How does a small, acidic protein get a grip on a surface where flexible arginines and lysines are mixed in with aromatic side chains? Charged groups are already comfortable in water, and nonpolar ones only repay burial if the shapes fit. That is the problem posed by this site on a TIGR02453 family protein from Hyphomicrobiales, and the binder facing it is an 87-residue minibinder. All the structures here, and every call on whether binding rises, falls or holds, come from computation rather than measurement.

Target sequence: MNGSGFQPETFRFLGELAANNTRDWFEAHKADYLRFVRDPADAVRGRLVETLSRLCGHDLTSKQFRINRDLRFSRDKTPYNTHVRMAFWPQDTAFQGKDAQPPSFFLSVEADHVRTGAGCMRFSKPVLGSFLQTLETDNGDDIGDLIAHMTAAGFEMSAPDLAKVPRGFPADHPRSGLARHKGLAVWRDVSDIGSLQGANGHEAIARLFEPALPFWRWLMTLHAHRT

Starting binder: DDDDDDAYVYAEVEDGGDLYTLYVSVDFIGDDDDDDEDKGVLLTITFERDGEELEEVKQKFEYKDDDKIFAFVEEQKEKLYDKYINN

Predicted starting complex, target first:
């Protein structure tokens, strides 16, 4: 039963958590969290890691992100995330916080929609160097075409990290706007969640990543040439 | 926009036309299955000049080490300011 995937109760719980985002409320409803959110997400993650591995042609591993937030430096003092998020990345690589990440796939289950993401939220220093060098060369045209394809498929690229083109990159270069990124990721919101639920929901979810595969593979190539 | 990208600007100073920014992030160690306290947290401090990373400092703490965490951030801020900005 708990292996049947996401349910209407999954989304309902996340909405109720958003309206009652306190430690006392969460502890009083922890059994519902485990039953309708945590356990279904874990089951979906296990099936999705297998399906995505076949789809992308690499052995992936995965994690489910914590529901609880660290509030020490945050202006938002609500103790819980109101989504369930998971990441999928190549098994041989480290995924540690936001410092440097391998090319990944992301799933975020929200109260009334799902977000699908692909990319690298933050490049390591060596990979960032390789990225900037690639943007200066003729091979940088491929990333521009990939981004255009992703946009046509409904994905949006994350906002630039830098207000200005970094030092040493030609400011008048056609790809100078991309040089303002310190990582490269795309995201798409999916409001039609009916087909994403139930025992076969993981198959429908996996297909949502298909348009991002060429972009993800481009990042895999970028990472491989710089370690 | 991403809920997992909780790097916060802790301090910022302009010097000689350069903008120095110290970012802090805290990440739970281990998988996100249960309680948040079992493995502690990884504190990451990133010091940048005009968006270029100059240094990164990582340190593990117990989850409940608030006073130690804040003290460490202040200590690192002083060290980094002395090293790169300095009087």
């Amino acid at each position: 039963m708990n292996g049947s995937g996401f349910q209407p109760e999954t989304f309902r719980f996340l909405g109720e958590l958003a309206a009652n985002n306190t430690r006392d409320w969460f502890e009083a409803h922890k059994a519902d969290y485990l039953r309708f959110v945590r356990d279904p997400a874990d089951a979906v993650r296990g099936r999705l890691v297998e399906t995505l591995s076949r789809l992308c042609g690499h052995d992936l591993t995965s994690k489910q992100f914590r529901i609880n937030r660290d509030l020490r430096f945050s202006r938002d003092k609500t103790p819980y995330n109101t989504h369930v998020r998971m990441a999928f990345w190549p098994q041989d690589t480290a995924f540690q916080g936001k410092d440097a990440q391998p090319p990944s796939f992301f799933l975020s289950v929200e109260a009334d929609h799902v977000r699908t993401g692909a990319g690298c939220m933050r490049f390591s220093k060596p990979v960032l160097g390789s990225f900037l060098q690639t943007l200066e060369t003729d091979n940088g045209d491929d990333i521009g075409d990939l981004i255009a394809h992703m946009t046509a498929a409904g994905f949006e690229m994350s906002a630039p990290d830098l207000a200005k083109v970094p030092r040493g990159f030609p400011a008048d270069h056609p790809r100078s706007g991309l040089a303002r990124h310190k990582g490269l990721a795309v995201w798409r919101d999916v409001s039609d969640i009916g087909s994403l639920q139930g025992a076969n929901g993981h198959e429908a979810i996996a297909r949502l990543f298909e348009p991002a595969l060429p972009f993800w593979r481009w990042l895999m190539t970028l990472h491989a040439h710089r370690t | 926009d991403d809920d997992d990208d909780d790097a916060y600007v802790y301090a910022e100073v302009e010097d000689g036309g350069d903008l120095y920014t110290l970012y802090v992030s805290v990440d739970f160690i281990g998988d996100d299955d249960d309680d948040d306290e079992d493995k502690g947290v990884l504190l990451t401090i990133t010091f940048e000049r005009d968006g270029e990373e100059l240094e990164e400092v990582k340190q593990k703490f117990e989850y409940k080490d608030d006073d130690k965490i804040f003290a460490f951030v202040e200590e690192q801020k002083e060290k980094l300011y002395d090293k790169y900005i300095n009087n």

Mutations are always in the binder, and each variant is built on and compared with the working design, meaning the best one so far.

The first variant combines Tyr10Phe and Phe70Leu. Tyr10, on strand 1, rests against target Phe73, while Phe70, on the helix, touches target Arg72 and Phe73. The mutant's predicted binding is diminished. Phe10 keeps its contact, but Leu70 has no steady partner. Losing the ring at 70 looks like the cause, though the missing hydroxyl at 10 could contribute.

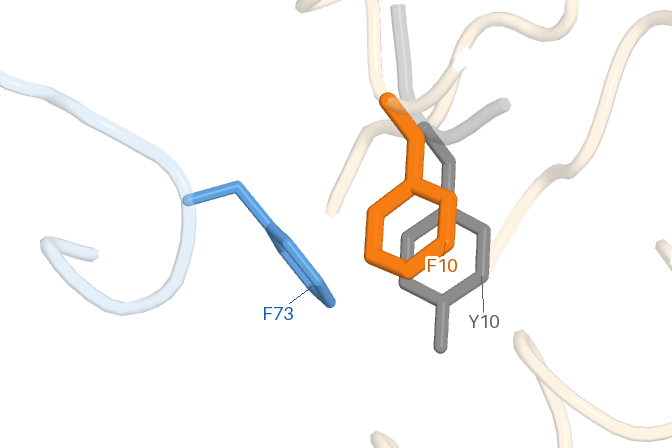
Tyr10Phe beside target Phe73, with the old side chain in gray, the new one in orange and the target in blue. Here and below, any dashes link polar atoms that lie close in one sampled model; some don't hold up in repeat predictions, and the text doesn't count them.

Asp3Phe replaces a residue in the N-terminal loop that forms a salt bridge with target Arg85. Relative to the starting binder, it strengthens the modelled association and becomes the working design. The ring settles among target Phe65, Arg85, Phe106, Leu107, Ser108, Met121 and Trp187. Burial in this largely nonpolar pocket presumably outweighs losing both the old salt bridge and one between binder Asp1 and target Arg115.

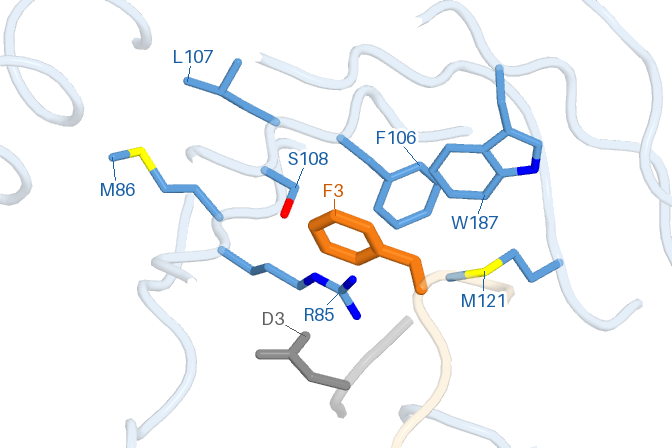
Asp3Phe among target Arg85, Phe106, Met121 and Trp187, with the old binder laid onto the new pose.

Next come Asp2Phe and Val26Tyr. Asp2 only grazes target Arg85 and Trp187, and Val26, on strand 2, lies against target Asp70 and Phe73. The pair is predicted to impair binding severely. Phe2 enters the pocket, while binder Phe3 loses target Arg85, Leu107 and Ser108, so the rings may be competing. Tyr26 adds a hydrogen bond to target Asp70 and reaches Arg72, but its bulk could also be responsible.

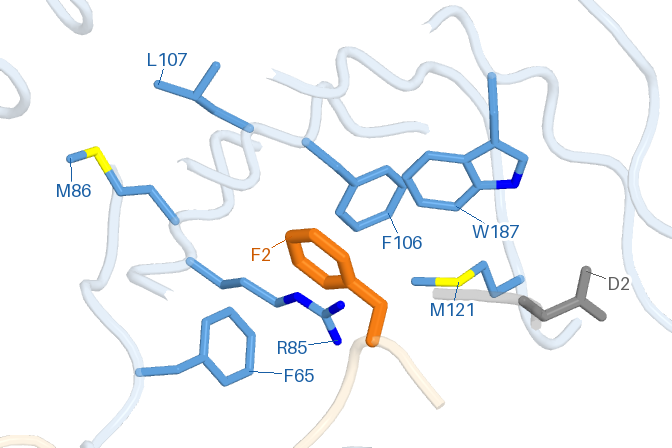
Asp2Phe near target Phe65, Arg85, Phe106 and Trp187, with the old binder laid onto the new pose.

Tyr8Pro is paired with Asp36Asn. Tyr8, on strand 1, contacts target Phe73 and Ser74, whereas loop residue Asp36 has no stable partner. Computed binding is diminished in this mutant. Pro8 retains only target Phe73, and Asn36 remains unengaged. I suspect the proline, which removes both an aromatic ring and a backbone NH from a strand.

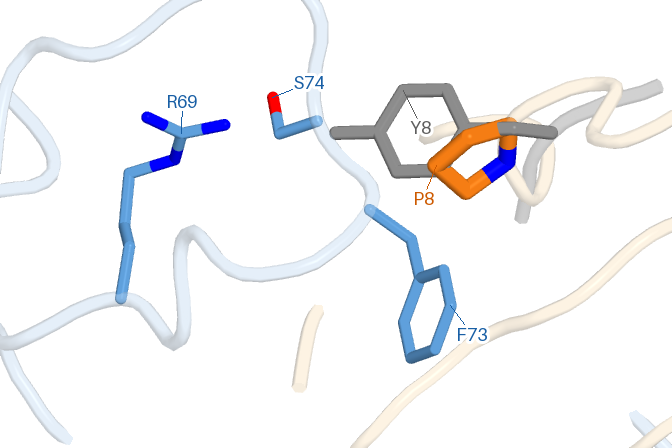
Tyr8Pro with target Arg69, Phe73 and Ser74.

Ser25Tyr alters a strand 2 serine that touches and hydrogen-bonds to target Lys98. Compared with the working design, it weakens the predicted association. Tyrosine still leans on the lysine, but the hydrogen bond goes, as does binder Asp27's salt bridge to it. Packing seems a poor substitute for polar contact here.

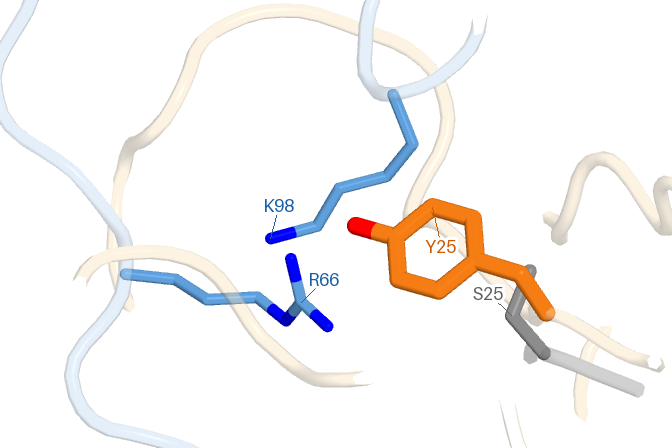
Ser25Tyr with target Arg66 and Lys98.

Glu62Asp shortens a loop residue with no lasting target contact. It probably makes no difference to modelled binding, and is not kept. Asp62 just brushes target Arg72, and a salt bridge appears between binder Glu53 and target Lys125 without evident benefit. That fits a conservative swap at the periphery.

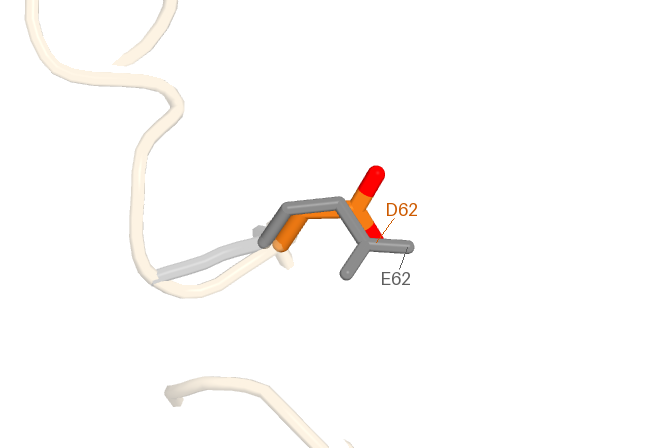
Glu62Asp, with no target residue close enough to be drawn.

Ile29Leu and Asp36Val change two loop residues, neither in steady contact with the target. The mutant's predicted binding is enhanced, so both join Phe3 in the working design. Leu29 remains unengaged, but Val36 sits against target Asn68. Binder Asp31 also gains a backbone hydrogen bond to target Arg66, and binder Asp4 meets target Phe65. Valine may help seat the loop, although neither mutation is tested alone.

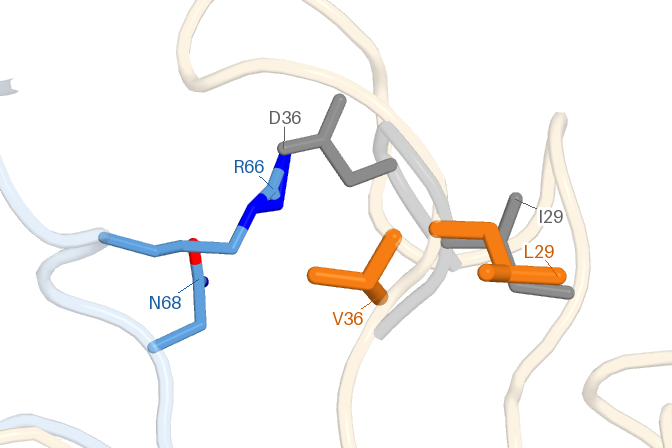
Asp36Val and Ile29Leu with target Arg66 and Asn68.

Ser25Tyr now appears with Asp31Glu. Ser25 hydrogen-bonds to target Lys98, and Asp31 makes that backbone bond to target Arg66. Relative to the working design, the pair weakens the computed association. Tyr25 again trades its hydrogen bond for packing, and Glu31 has no steady contact. From this variant alone, either loss could be to blame.

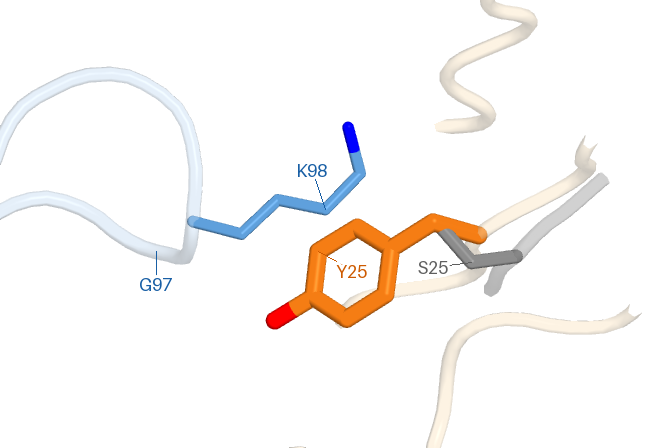
Ser25Tyr with target Gly97 and Lys98.

Ser25Tyr is then made by itself in the same background, again replacing the hydrogen-bond partner of target Lys98. It is expected to impair binding. The ring merely rests on the lysine, and hydrogen bonds from binder Tyr8 and Asp32 to target Arg69 and Tyr33, respectively, disappear. The bond to target Lys98 is lost in every Tyr25 variant, making it the likeliest explanation.

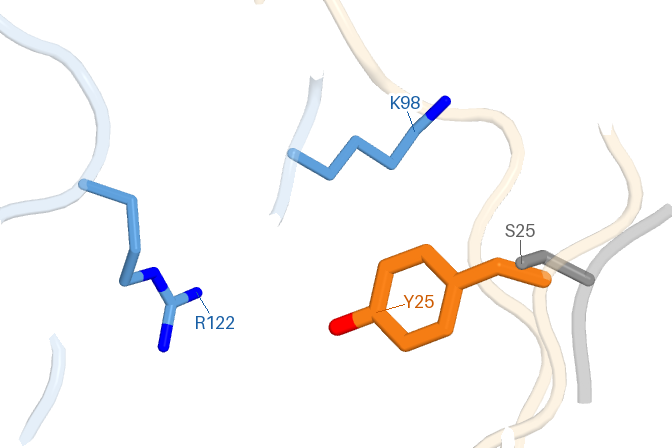
Ser25Tyr with target Lys98 and Arg122.

Phe3Asp and Asp66Leu change the ring in the pocket and a helix residue that lies against target Arg72 in a salt bridge. Predicted binding is greatly diminished. The complex cannot be modelled reliably, so there are no new contacts to read. Removing a buried ring and a charge pair together plausibly undermines separate anchors.

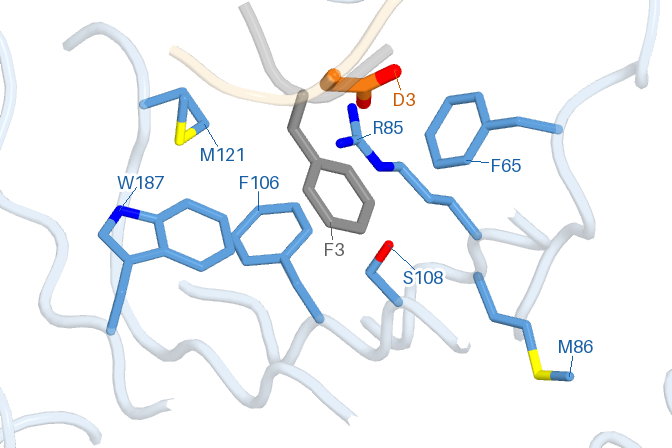
Phe3Asp with target Phe65, Arg85, Phe106, Met121 and Trp187.

Ile69Phe enlarges a helix residue nestled against target Arg72 and Phe73. Against the working design, it sharply weakens the modelled association. Phe69 touches the same partners, so the local contacts don't explain the drop. The ring may shift the docking, since binder Asp4, Asp32 and Asp33 all lose contacts elsewhere.

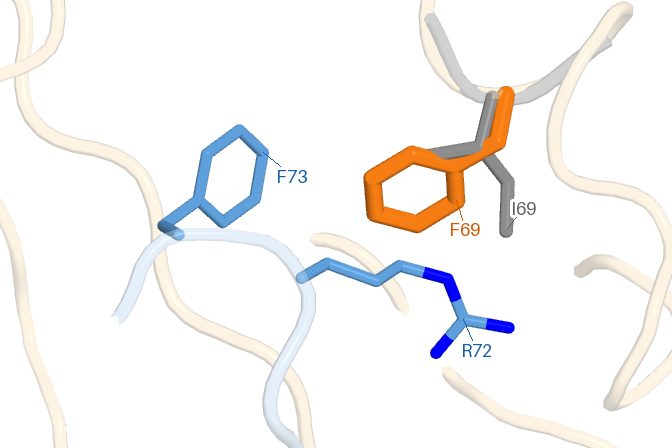
Ile69Phe with target Arg72 and Phe73.

Phe70Tyr adds a hydroxyl to the neighbouring ring, which also contacts target Arg72 and Phe73. It probably leaves computed binding unchanged, and Phe70 stays. Tyr70 keeps the packing and hydrogen-bonds to the backbone of target Arg72, while binder Asp32 loses its bond to target Tyr33. The new bond may only repay the cost of taking the hydroxyl out of water.

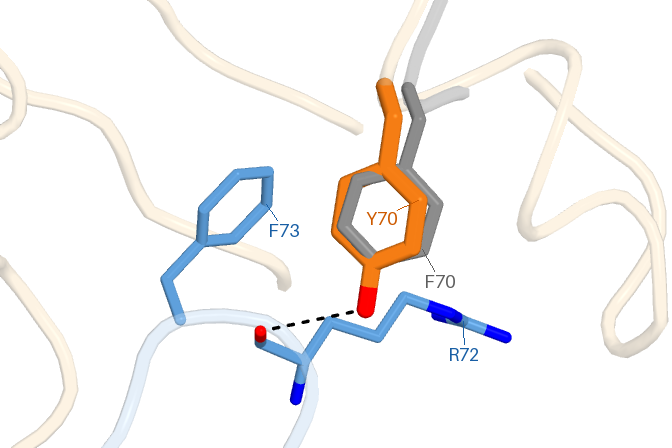
Phe70Tyr with target Arg72 and Phe73.

Asp66Ala removes the helix carboxylate paired with target Arg72. This mutant's predicted binding is much diminished. Ala66 hardly reaches the arginine, binder Val73 comes off target Phe73, and new loop contacts elsewhere fail to compensate. As a single mutation, it suggests that the salt bridge holds the helix against this target loop.

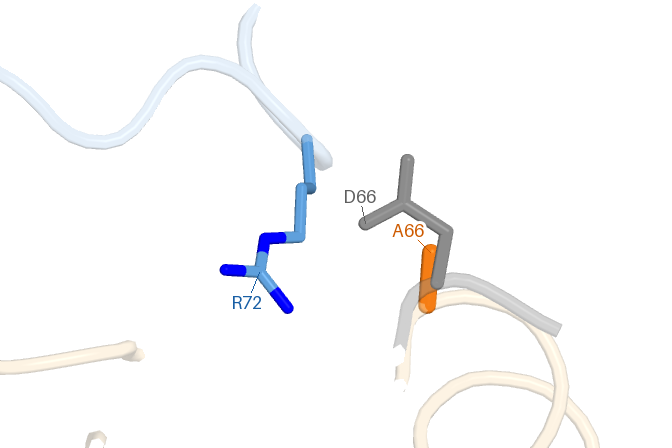
Asp66Ala with target Arg72.

Phe28Glu comes with Tyr63Glu. Phe28, on strand 2, lies across target Arg66, Asn68, Arg69 and Asp70, and loop residue Tyr63 makes a backbone hydrogen bond to target Arg72. Relative to the working design, they greatly weaken the predicted association. Glu28 gains a salt bridge to target Arg66 but sits near the like charge of target Asp70, while Glu63 has no steady contact. Lost packing, repulsion and the missing hydrogen bond may all contribute.

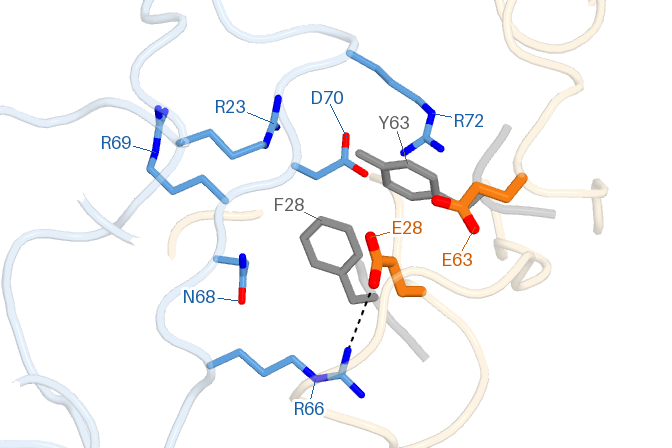
Phe28Glu and Tyr63Glu with target Arg66, Asn68, Arg69, Asp70 and Arg72.

Val41Trp and Asp66Lys alter a strand 3 residue that skims target Arg72 and the aspartate that pairs with it. Together they are expected to impair binding severely, and no dependable pose emerges. Lysine facing arginine is probably repulsive, on top of losing the salt bridge, though the bulky tryptophan could do its own damage.

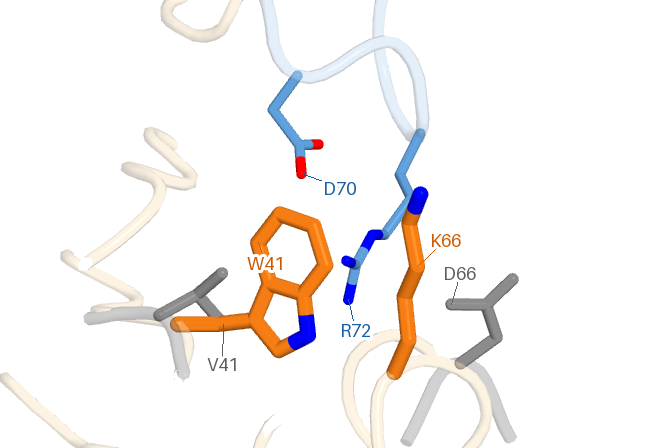
Asp66Lys and Val41Trp near target Asp70 and Arg72, with the variant laid onto the earlier design's pose.

Asp31Glu alone lengthens the loop residue that has a backbone hydrogen bond to target Arg66. Modelled binding is preserved, and the mutation is not carried forward. Glu31 makes only glancing contact with that arginine, so the bond appears dispensable. This points to Ser25Tyr as the liability in their earlier pairing.

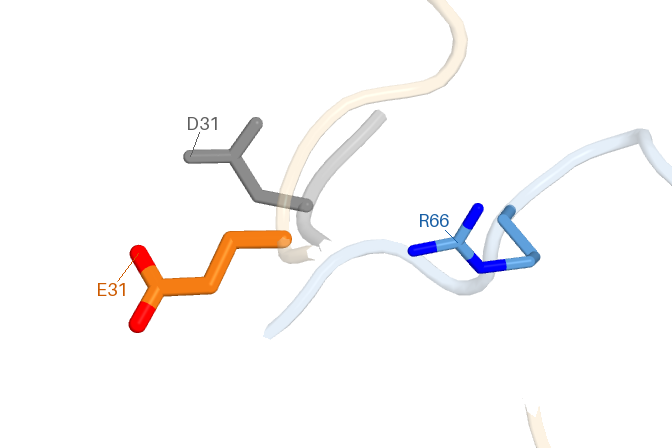
Asp31Glu with target Arg66.

The best design overall carries Asp3Phe, Ile29Leu and Asp36Val. It is predicted to bind better than the start, with a confidently modelled interface.

Final sequence: DDFDDDAYVYAEVEDGGDLYTLYVSVDFLGDDDDDVEDKGVLLTITFERDGEELEEVKQKFEYKDDDKIFAFVEEQKEKLYDKYINN

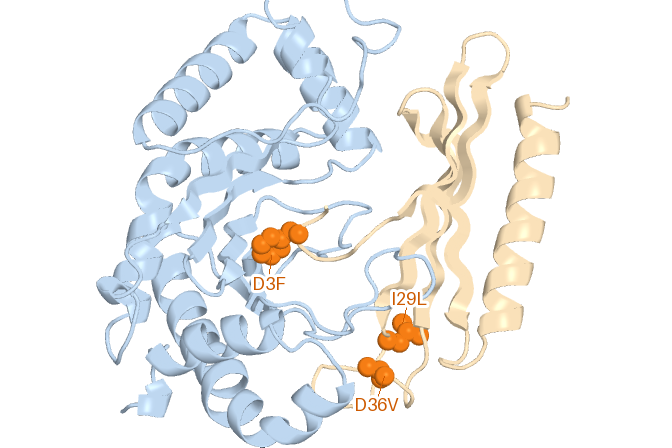
The whole final complex, with the target in pale blue, the binder in pale orange and the side chains changed by Asp3Phe, Ile29Leu and Asp36Val as orange spheres.

For this target, the predictions favor a binder with two anchors. One is a phenylalanine at binder position 3, filling the pocket around target Phe65, Phe106, Met121 and Trp187. The other is a close fit around the target loop from Arg66 to Ser74. There the binder does best with aspartate at 66 facing target Arg72, isoleucine rather than phenylalanine at 69, and phenylalanine or tyrosine at 70. Paired mutations also suggest keeping aromatic rings at 8 and 28, valine at 26, and Leu29 together with Val36. Away from that loop, binder position 25 suits a small hydrogen-bonding side chain facing target Lys98.

The predictions argue against extra bulk at binder positions 25 and 69 and against removing the acid at 66. More tentatively, they disfavor a second ring beside Phe3, proline in strand 1, and trading aromatic packing for more negative charge just because the site is rich in arginine.